Designing a minibinder against an acetophenone carboxylase-like C-terminal domain

A tryptophan in one of the target's loops is the landmark of this site, lying beside a strand whose backbone is open to pairing. The target is a bacterial acetophenone carboxylase-like C-terminal domain-containing protein, possibly just one domain of it, and the binder is a 79-residue miniprotein. Every structure and outcome here is a model's prediction, with no experiment behind it.

Target sequence: MPDTGNGSTAAQRDVYFGPNKGWASVPVIDRQGLSGEISEGPLIVEEYDSTTVVPPGWNATIDRWSNIILEKVFSS

Starting binder: SRKKSVRMYFLRGAKAARIIVDINGVDEEEAREAIRELLELAKRQRGRRNLEVEVEAEDGDPELARELQELAEEILASQ

This is the structural model for those sequences.
């Protein structure tokens, strides 16, 4: 498969998750990748005018008003 | 009953980005850790844009919500 100068098998971006976790390469999806399903971090949701980072241990969804909702569920 | 969780809503459309933090059933240390984790990331990804935060605790002590509000504002205000 020819490569036009970029490794493009999946979009990735380096993210700093703080001093304990450091840097990591994280998959990048668009808003449509959230439609209808809960997505688990780590991942980046890139939109037309903003970027939201979902850390490990959080999940992401989108509501009908286009707000991105991140949630961490704790065991009880 | 509702799950033990922290939710963070990233609201669209205003002059400032507005973040609503909703806590349910978590203790203070759990809530502080979750809020710090997400807001530090949001702050780094948005640079120094205005971020507004509101902390709500559906089942919580109003004092806890107030303390967490103070934490959230401190995080957003820091360099």
């Amino acid at each position: 498969m020819p490569d036009t100068g970029n490794g493009s098998t999946a979009a990735q971006r380096d993210v700093y998750f703080g001093p304990n976790k450091g840097w990591a390469s994280v998959p990048v999806i668009d808003r449509q990748g959230l439609s209808g399903e809960i997505s688990e971090g780590p991942l980046i949701v890139e939109e037309y005018d903003s970027t939201t980072v979902v850390p490990p241990g959080w999940n992401a969804t989108i509501d009908r008003w286009s707000n991105i909702i991140l949630e961490k569920v704790f065991s009880s | 009953s509702r799950k033990k969780s922290v939710r963070m809503y990233f609201l669209r459309g205003a002059k400032a980005a507005r973040i609503i933090v909703d806590i349910n059933g978590v203790d203070e240390e759990e809530a502080r850790e979750a809020i710090r984790e997400l807001l530090e990331l949001a702050k780094r990804q948005r640079g120094r844009r205005n971020l507004e935060v509101e902390v709500e605790a559906e089942d919580g002590d109003p004092e806890l919500a107030r303390e967490l509000q103070e934490l959230a504002e401190e995080i957003l205000a820091s360099q």

The binder's first strand runs antiparallel to the target, with backbone hydrogen bonds from K4, V6, M8 and F10 to the target's F74, K72, L70 and I68, respectively. Its first helix lies across that tryptophan, W58, and the target's P55, V53 and F17. All replacements are in the binder, and each design is compared with the baseline, the best design up to that point.

Design 1. With R7F+E30Q, predicted affinity decreases. Phenylalanine at 7 still lies against the target's I69 and E71, but it cannot make arginine's salt bridge to E71. Glutamine at 30 touches the target's F74 as glutamate did. The lost charge pair is the likelier cause, though the replacements are not tested separately.

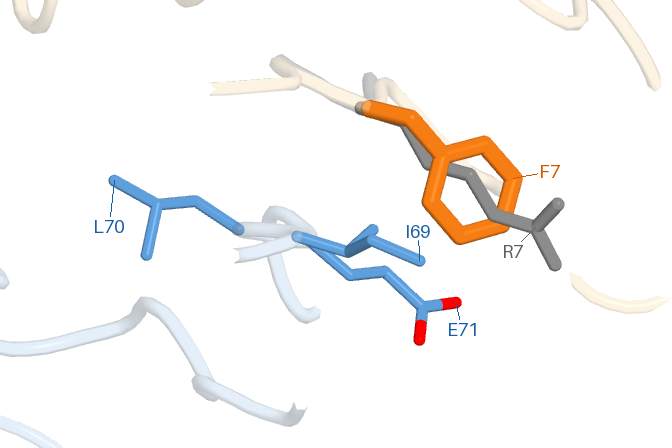
R7F beside the target's I69, L70 and E71, with the old side chain gray, the new one orange and target residues blue. Each close-up shows one of several predicted models, with close polar atoms joined by dashes; only those that persist from model to model count as bonds in the text.

Design 2. L11F+L38R ranks about level with the baseline, which is kept. Position 11 stays against the target's N67. Arginine at 38 preserves leucine's contacts with the target's P55, W58 and L70 and adds a hydrogen bond to the V53 backbone. Meanwhile the binder's F10 loses the target's T52, and R12 lets go of S66 and N67, so gains and losses may cancel.

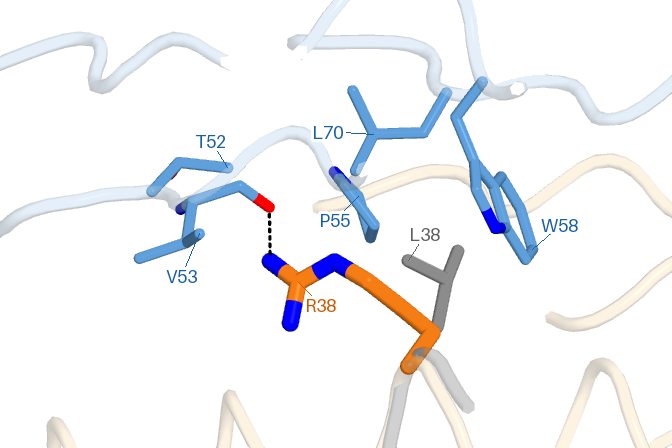
L38R with the target's V53, P55, W58 and L70.

Design 3. F10R+E30F+A34L scores far below the baseline. The complex cannot be modelled with confidence, so there are no new contacts to read. Putting a charge where F10 meets the target's T52 and L70 could be costly, as could extra bulk beside its F74 and W58.

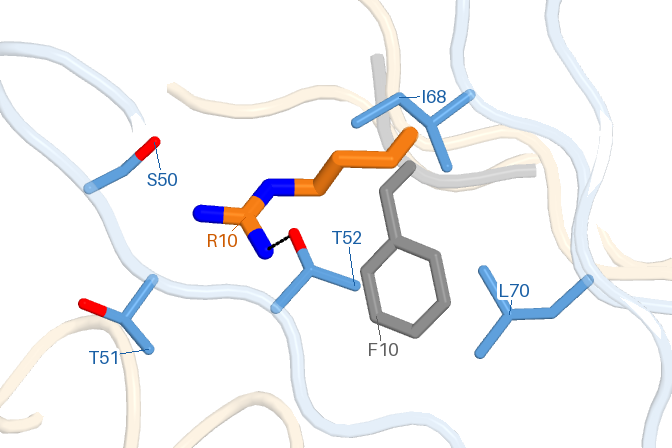
F10R near the target's T52, I68 and L70.

Design 4. Predicted affinity is lower for F10N+V26A+E37D. Asparagine at 10 keeps the backbone bond to the target's I68 and hydrogen-bonds to T52, but gives up the ring's packing against T52 and L70. Alanine at 26 still reaches the target's F74. Aspartate at 37, a carbon shorter than glutamate, only grazes the target's K21, losing the salt bridges to K21 and K72 and the hold on P55 and W58. Either loss could account for the result.

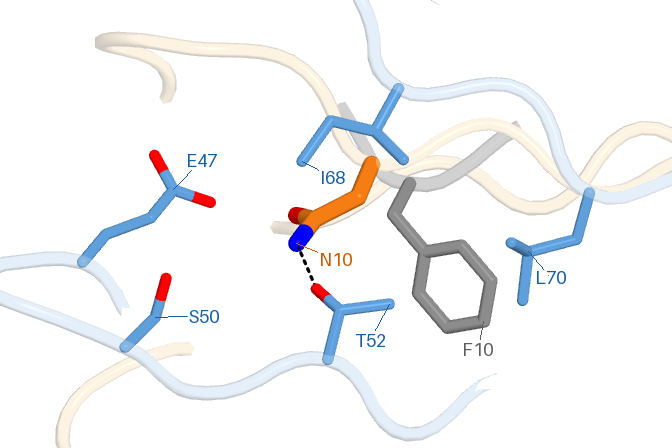
F10N with the target's T52, I68 and L70.

Design 5. L11M+R44Q leaves predicted affinity essentially unchanged, and the baseline stands. Methionine takes over leucine's contact with the target's N67. Glutamine at 44 drops arginine's hydrogen bond to the target's Y16 backbone and finds no lasting partner, which suggests that this bond contributes little.

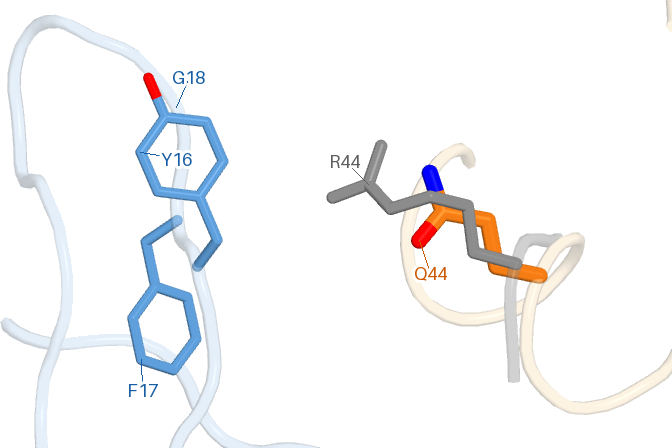
R44Q near the target's Y16, F17 and G18.

Design 6. S5L+V6M ranks better and becomes the baseline. Leucine at 5 keeps the contact with the target's V73 but loses serine's hydrogen bond to E71. Methionine at 6 lies against the target's W58 and F74 as valine did. Nearby, the binder's K4 gains a hydrogen bond to the target's S75 backbone, while E37 loses its salt bridge to K72. The strand's start may be better seated, but these mixed changes do not clearly explain the gain.

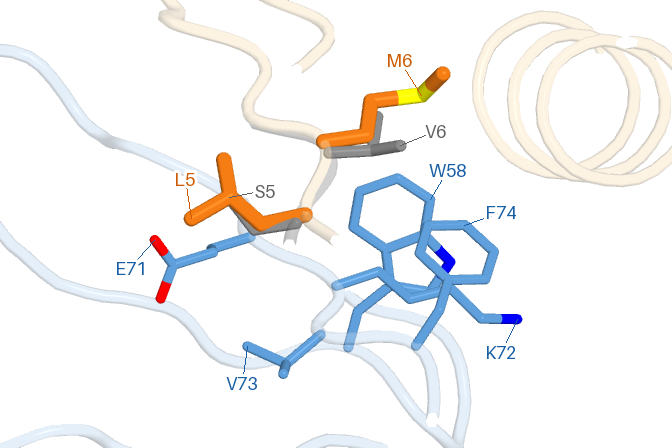
S5L and V6M with the target's W58, E71, K72, V73 and F74.

Design 7. Predicted affinity decreases sharply with L5P+R12Q. Proline still touches the target's V73, but the neighboring K4 loses its backbone pairing with F74 and its bond to S75. Proline's constrained backbone probably distorts this end of the strand. Glutamine at 12 hydrogen-bonds to the target's R31, seemingly a kinder match than arginine facing arginine, but any benefit is hidden.

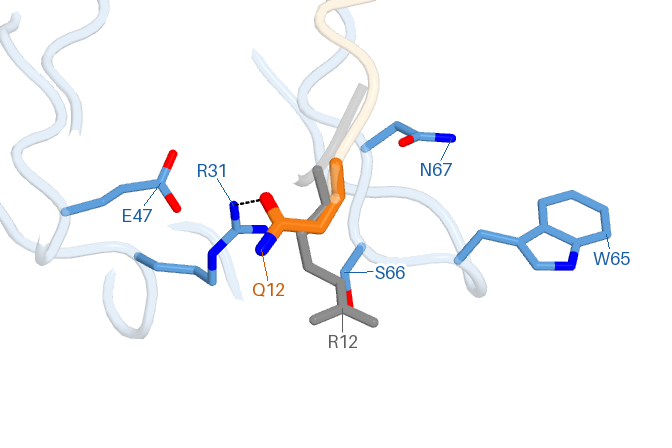
R12Q with the target's R31, S66 and N67.

Design 8. R7P+Y9V ranks much worse. Proline at 7 only brushes the target's L70 and E71, losing the salt bridge and the contact with I69, and it has no backbone NH to offer the binder's own sheet. Valine at 9 keeps the target's I69 and adds N67. With K4 also leaving the target's S75 and M6 leaving W58, a disturbed strand is the natural reading.

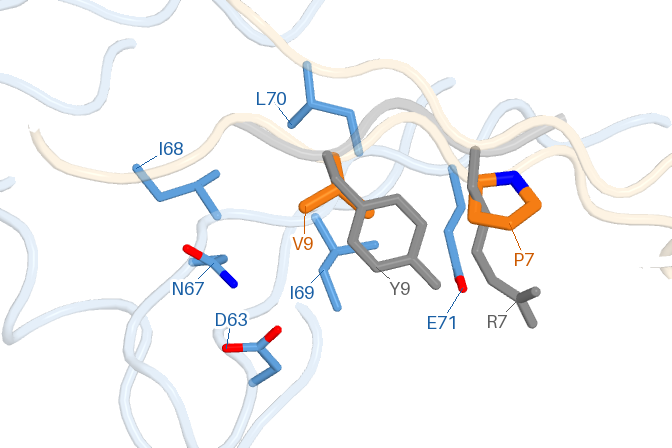
R7P and Y9V along the target's N67, I69, L70 and E71.

Design 9. For K4E+L41Y, predicted affinity is much lower. Glutamate at 4 retains the backbone bond to the target's F74 but neither packs against it nor reaches S75. Tyrosine at 41 adds the target's V53 to F17 and P55, yet the binder's A34 comes off W58, and E37 loses both P55 and its hydrogen bond to W58. The larger ring may prop the helix away, and the charge reversal may also hurt.

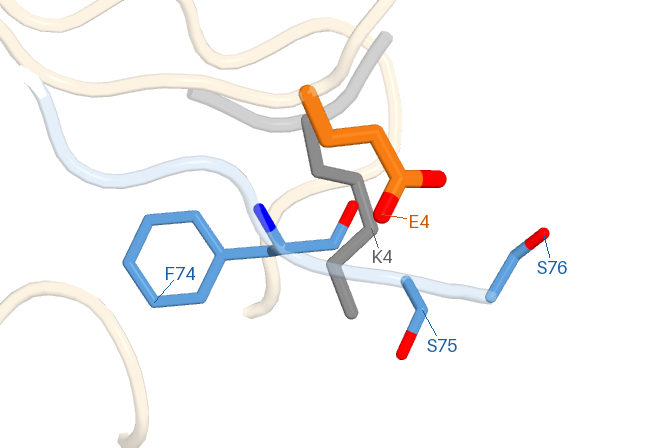
K4E beside the target's F74, S75 and S76.

Design 10. Predicted affinity increases with K4R+L38V, and both replacements are carried forward. Arginine keeps lysine's backbone bond and packing with the target's F74, along with the hydrogen bond to the S75 backbone. The smaller valine gives up the target's P55 but stays on W58, which the binder's M8 now reaches too. Trimming position 38 may let strand and helix close around the tryptophan, though neither replacement can be credited alone.

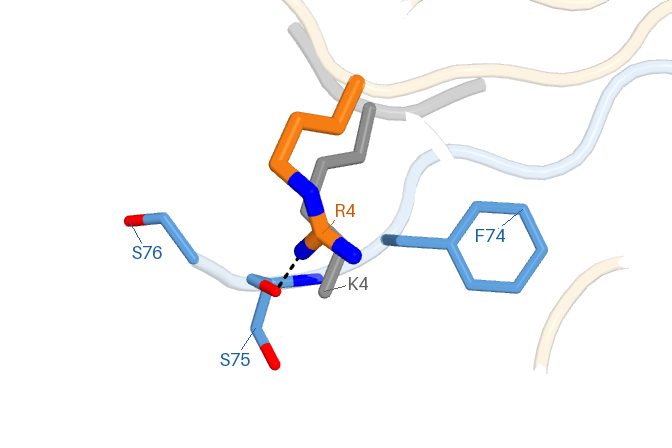
K4R beside the target's F74, S75 and S76.

Design 11. L11I+G47K scores about the same as the baseline and is not adopted. Isoleucine maintains the contact with the target's N67. Where glycine hardly met the target, lysine forms a salt bridge with its E46, hydrogen-bonds to its E47 backbone and lies against D49 and S50. These additions bring no predicted gain, perhaps because exposed polar groups are already well satisfied by water.

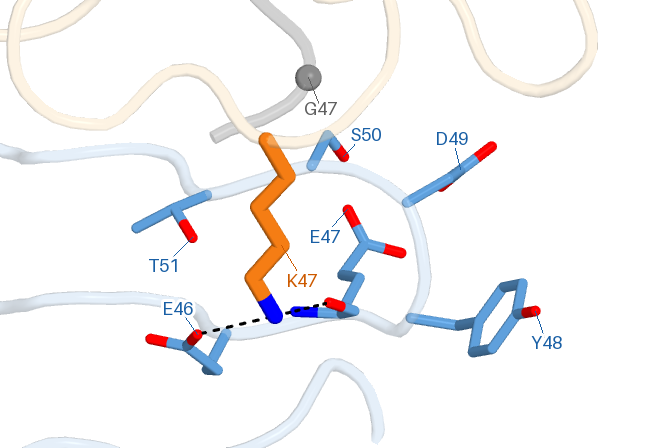
G47K with the target's E46, E47, D49 and S50.

Design 12. F10P+R46N falls far below the baseline in score. Proline cannot donate a backbone hydrogen bond, and the pairing with the target's I68 disappears along with the packing against T52 and L70. In the baseline, the binder's R46 makes a salt bridge to the target's E46 and hydrogen bonds to the backbone of E47, Y48, S50 and T51. Asparagine holds none of them, so both ends of this edit remove plausible anchors.

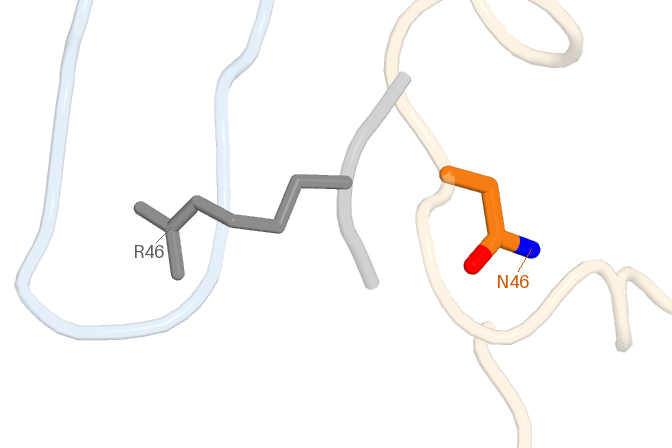
R46N, with the old binder laid onto the new pose and no target residue near enough to draw.

Design 13. R4K+F10W+A34Q brings a large decrease in predicted affinity. Lysine at 4 misses the bond to the target's S75. Tryptophan at 10 keeps phenylalanine's contacts and also leans on the target's I68. Glutamine at 34 reaches the target's K72 and F74 and hydrogen-bonds to W58, while the binder's E37 loses its own bond to W58 and its contact with P55. The larger side chains may crowd the interface despite touching more of it.

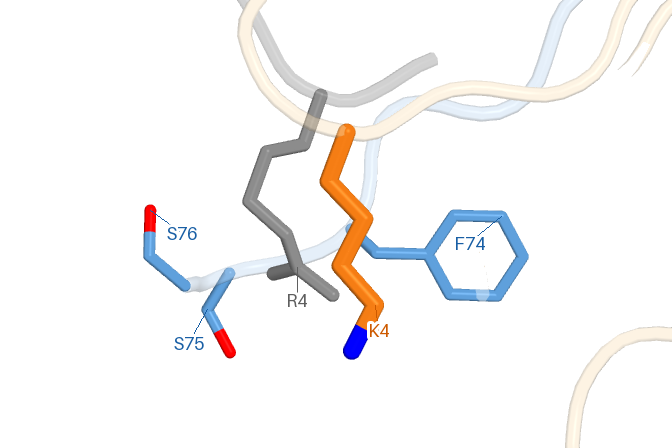
R4K beside the target's F74, S75 and S76.

Design 14. M8I+A34L+V38L ranks far worse. Isoleucine at 8 keeps the backbone bond to the target's L70 but no longer reaches W58. Both leucines contact the target's W58, with position 34 adding K72 and position 38 regaining P55. However, the binder's M6 and E30 come away from the target's F74, and E37 from P55. Too much bulk over the tryptophan is again a plausible explanation.

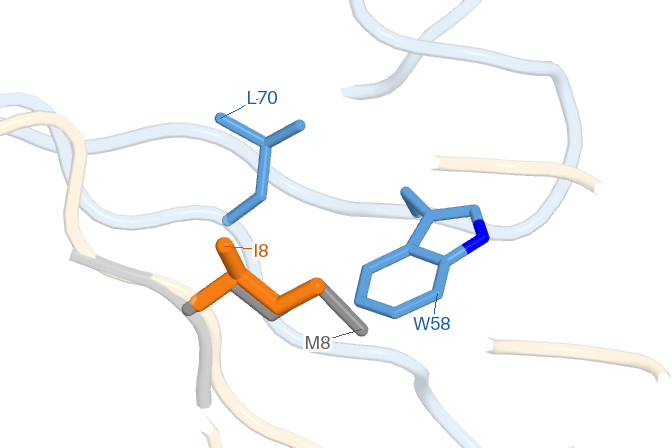
M8I with the target's W58 and L70.

Design 15. Predicted affinity is far lower with E30G+E37G. Glycine at 30 scarcely meets the target's F74, and glycine at 37 loses the contact with P55 and the hydrogen bond to W58. Glycine also tends to destabilize helices, so the cost may lie in the fold as well as the interface.

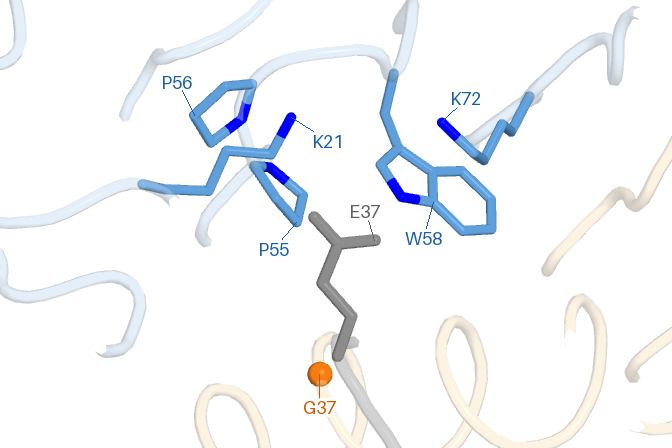
E37G near the target's K21, P55, W58 and K72.

Design 16. R4Y+L11N+E30I scores much below the baseline. Tyrosine at 4 preserves the interactions with the target's F74 but loses the bond to S75. Asparagine at 11 adds a hydrogen bond to the target's N67, and isoleucine at 30 still touches F74. The contact changes seem too modest to explain the drop, although asparagine is a poor strand former and isoleucine suits a helix less than glutamate does.

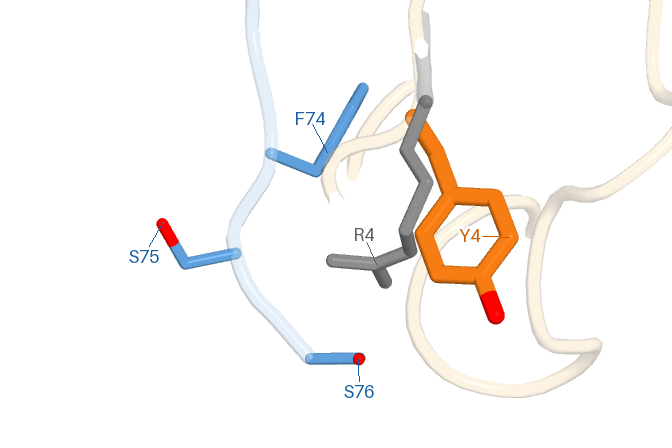
R4Y beside the target's F74, S75 and S76.

Design 17. With E30Y+R46I, the ranking is much worse. Tyrosine at 30 keeps the contact with the target's F74. Isoleucine at 46 just skims the target's T51, abandoning arginine's salt bridge and hydrogen bonds along the acidic loop. Together with design 12, this suggests that the binder's R46 matters, though it is never replaced alone.

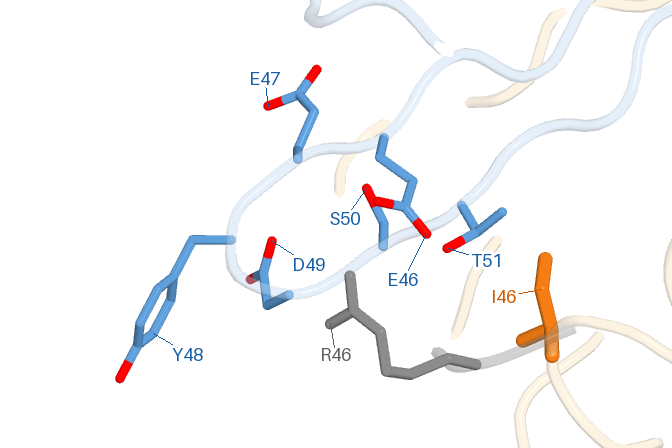
R46I near the target's E46, E47, Y48, D49, S50 and T51.

Design 18. L5S+M6V+Q45F scores above the baseline and takes its place. Serine and valine restore the starting residues, with position 5 regaining contact with the target's E71 and position 6 with W58. Phenylalanine at 45 keeps glutamine's contacts with the target's T51 and V53 and extends to V15. Covering this largely nonpolar patch is an attractive explanation, but the reversions may contribute. The replacements from design 6 are evidently dispensable in this setting.

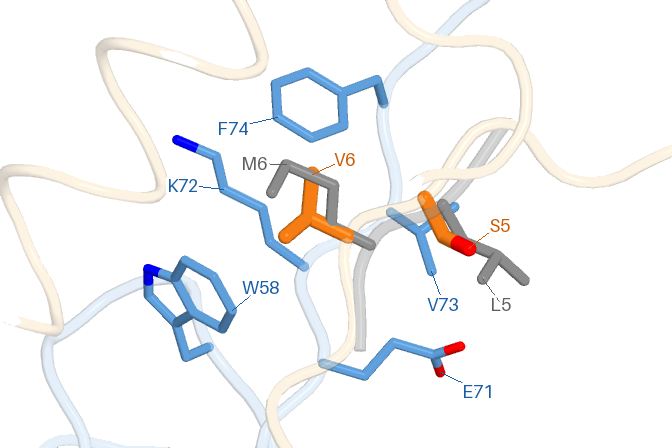
L5S and M6V with the target's W58, E71, K72, V73 and F74.

Design 18 is the best overall. It differs from the start by K4R+L38V+Q45F, ranks far better than it, and has a confidently predicted interface.

Final binder: SRKRSVRMYFLRGAKAARIIVDINGVDEEEAREAIREVLELAKRFRGRRNLEVEVEAEDGDPELARELQELAEEILASQ

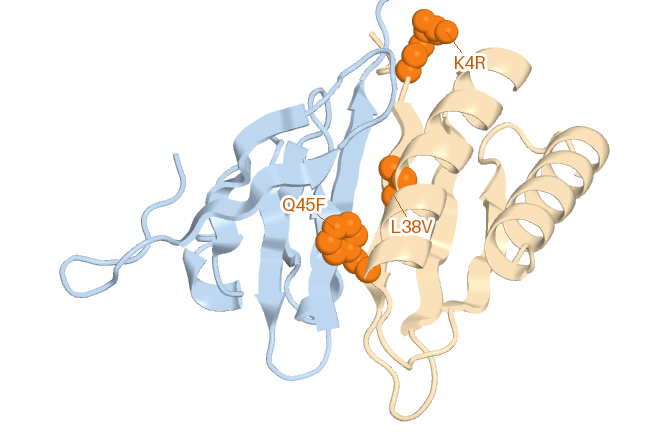
The final complex, with the target pale blue, the binder pale orange and the side chains that differ from the start as orange spheres.

The predictions favor a binder that pairs an unbroken strand with the target's I68 to F74 through positions 4, 6, 8 and 10. The preferred side chains are arginine at 4 to reach the target's S75, arginine at 7 to pair with E71, and phenylalanine at 10 against T52 and L70. Around the target's W58, they favor valine or methionine at 6, methionine at 8, and compact helix residues, alanine at 34 and valine at 38, with a glutamate at 37 long enough to hydrogen-bond to the ring. Leucine at 41 and phenylalanine at 45 cover the target's F17, V53 and V15.

Glutamate at 30 and arginine at 46 are worth keeping, since every design that replaces them ranks worse, although R46 is not among the final model's contacts. Position 11 accepts several hydrophobic residues, and changes at 44 and 47 make little difference. These preferences are inferred from combined replacements, but they argue against proline in the pairing strand, glycine in the helix, and extra bulk at 34 or 41, even where it appears to add contacts.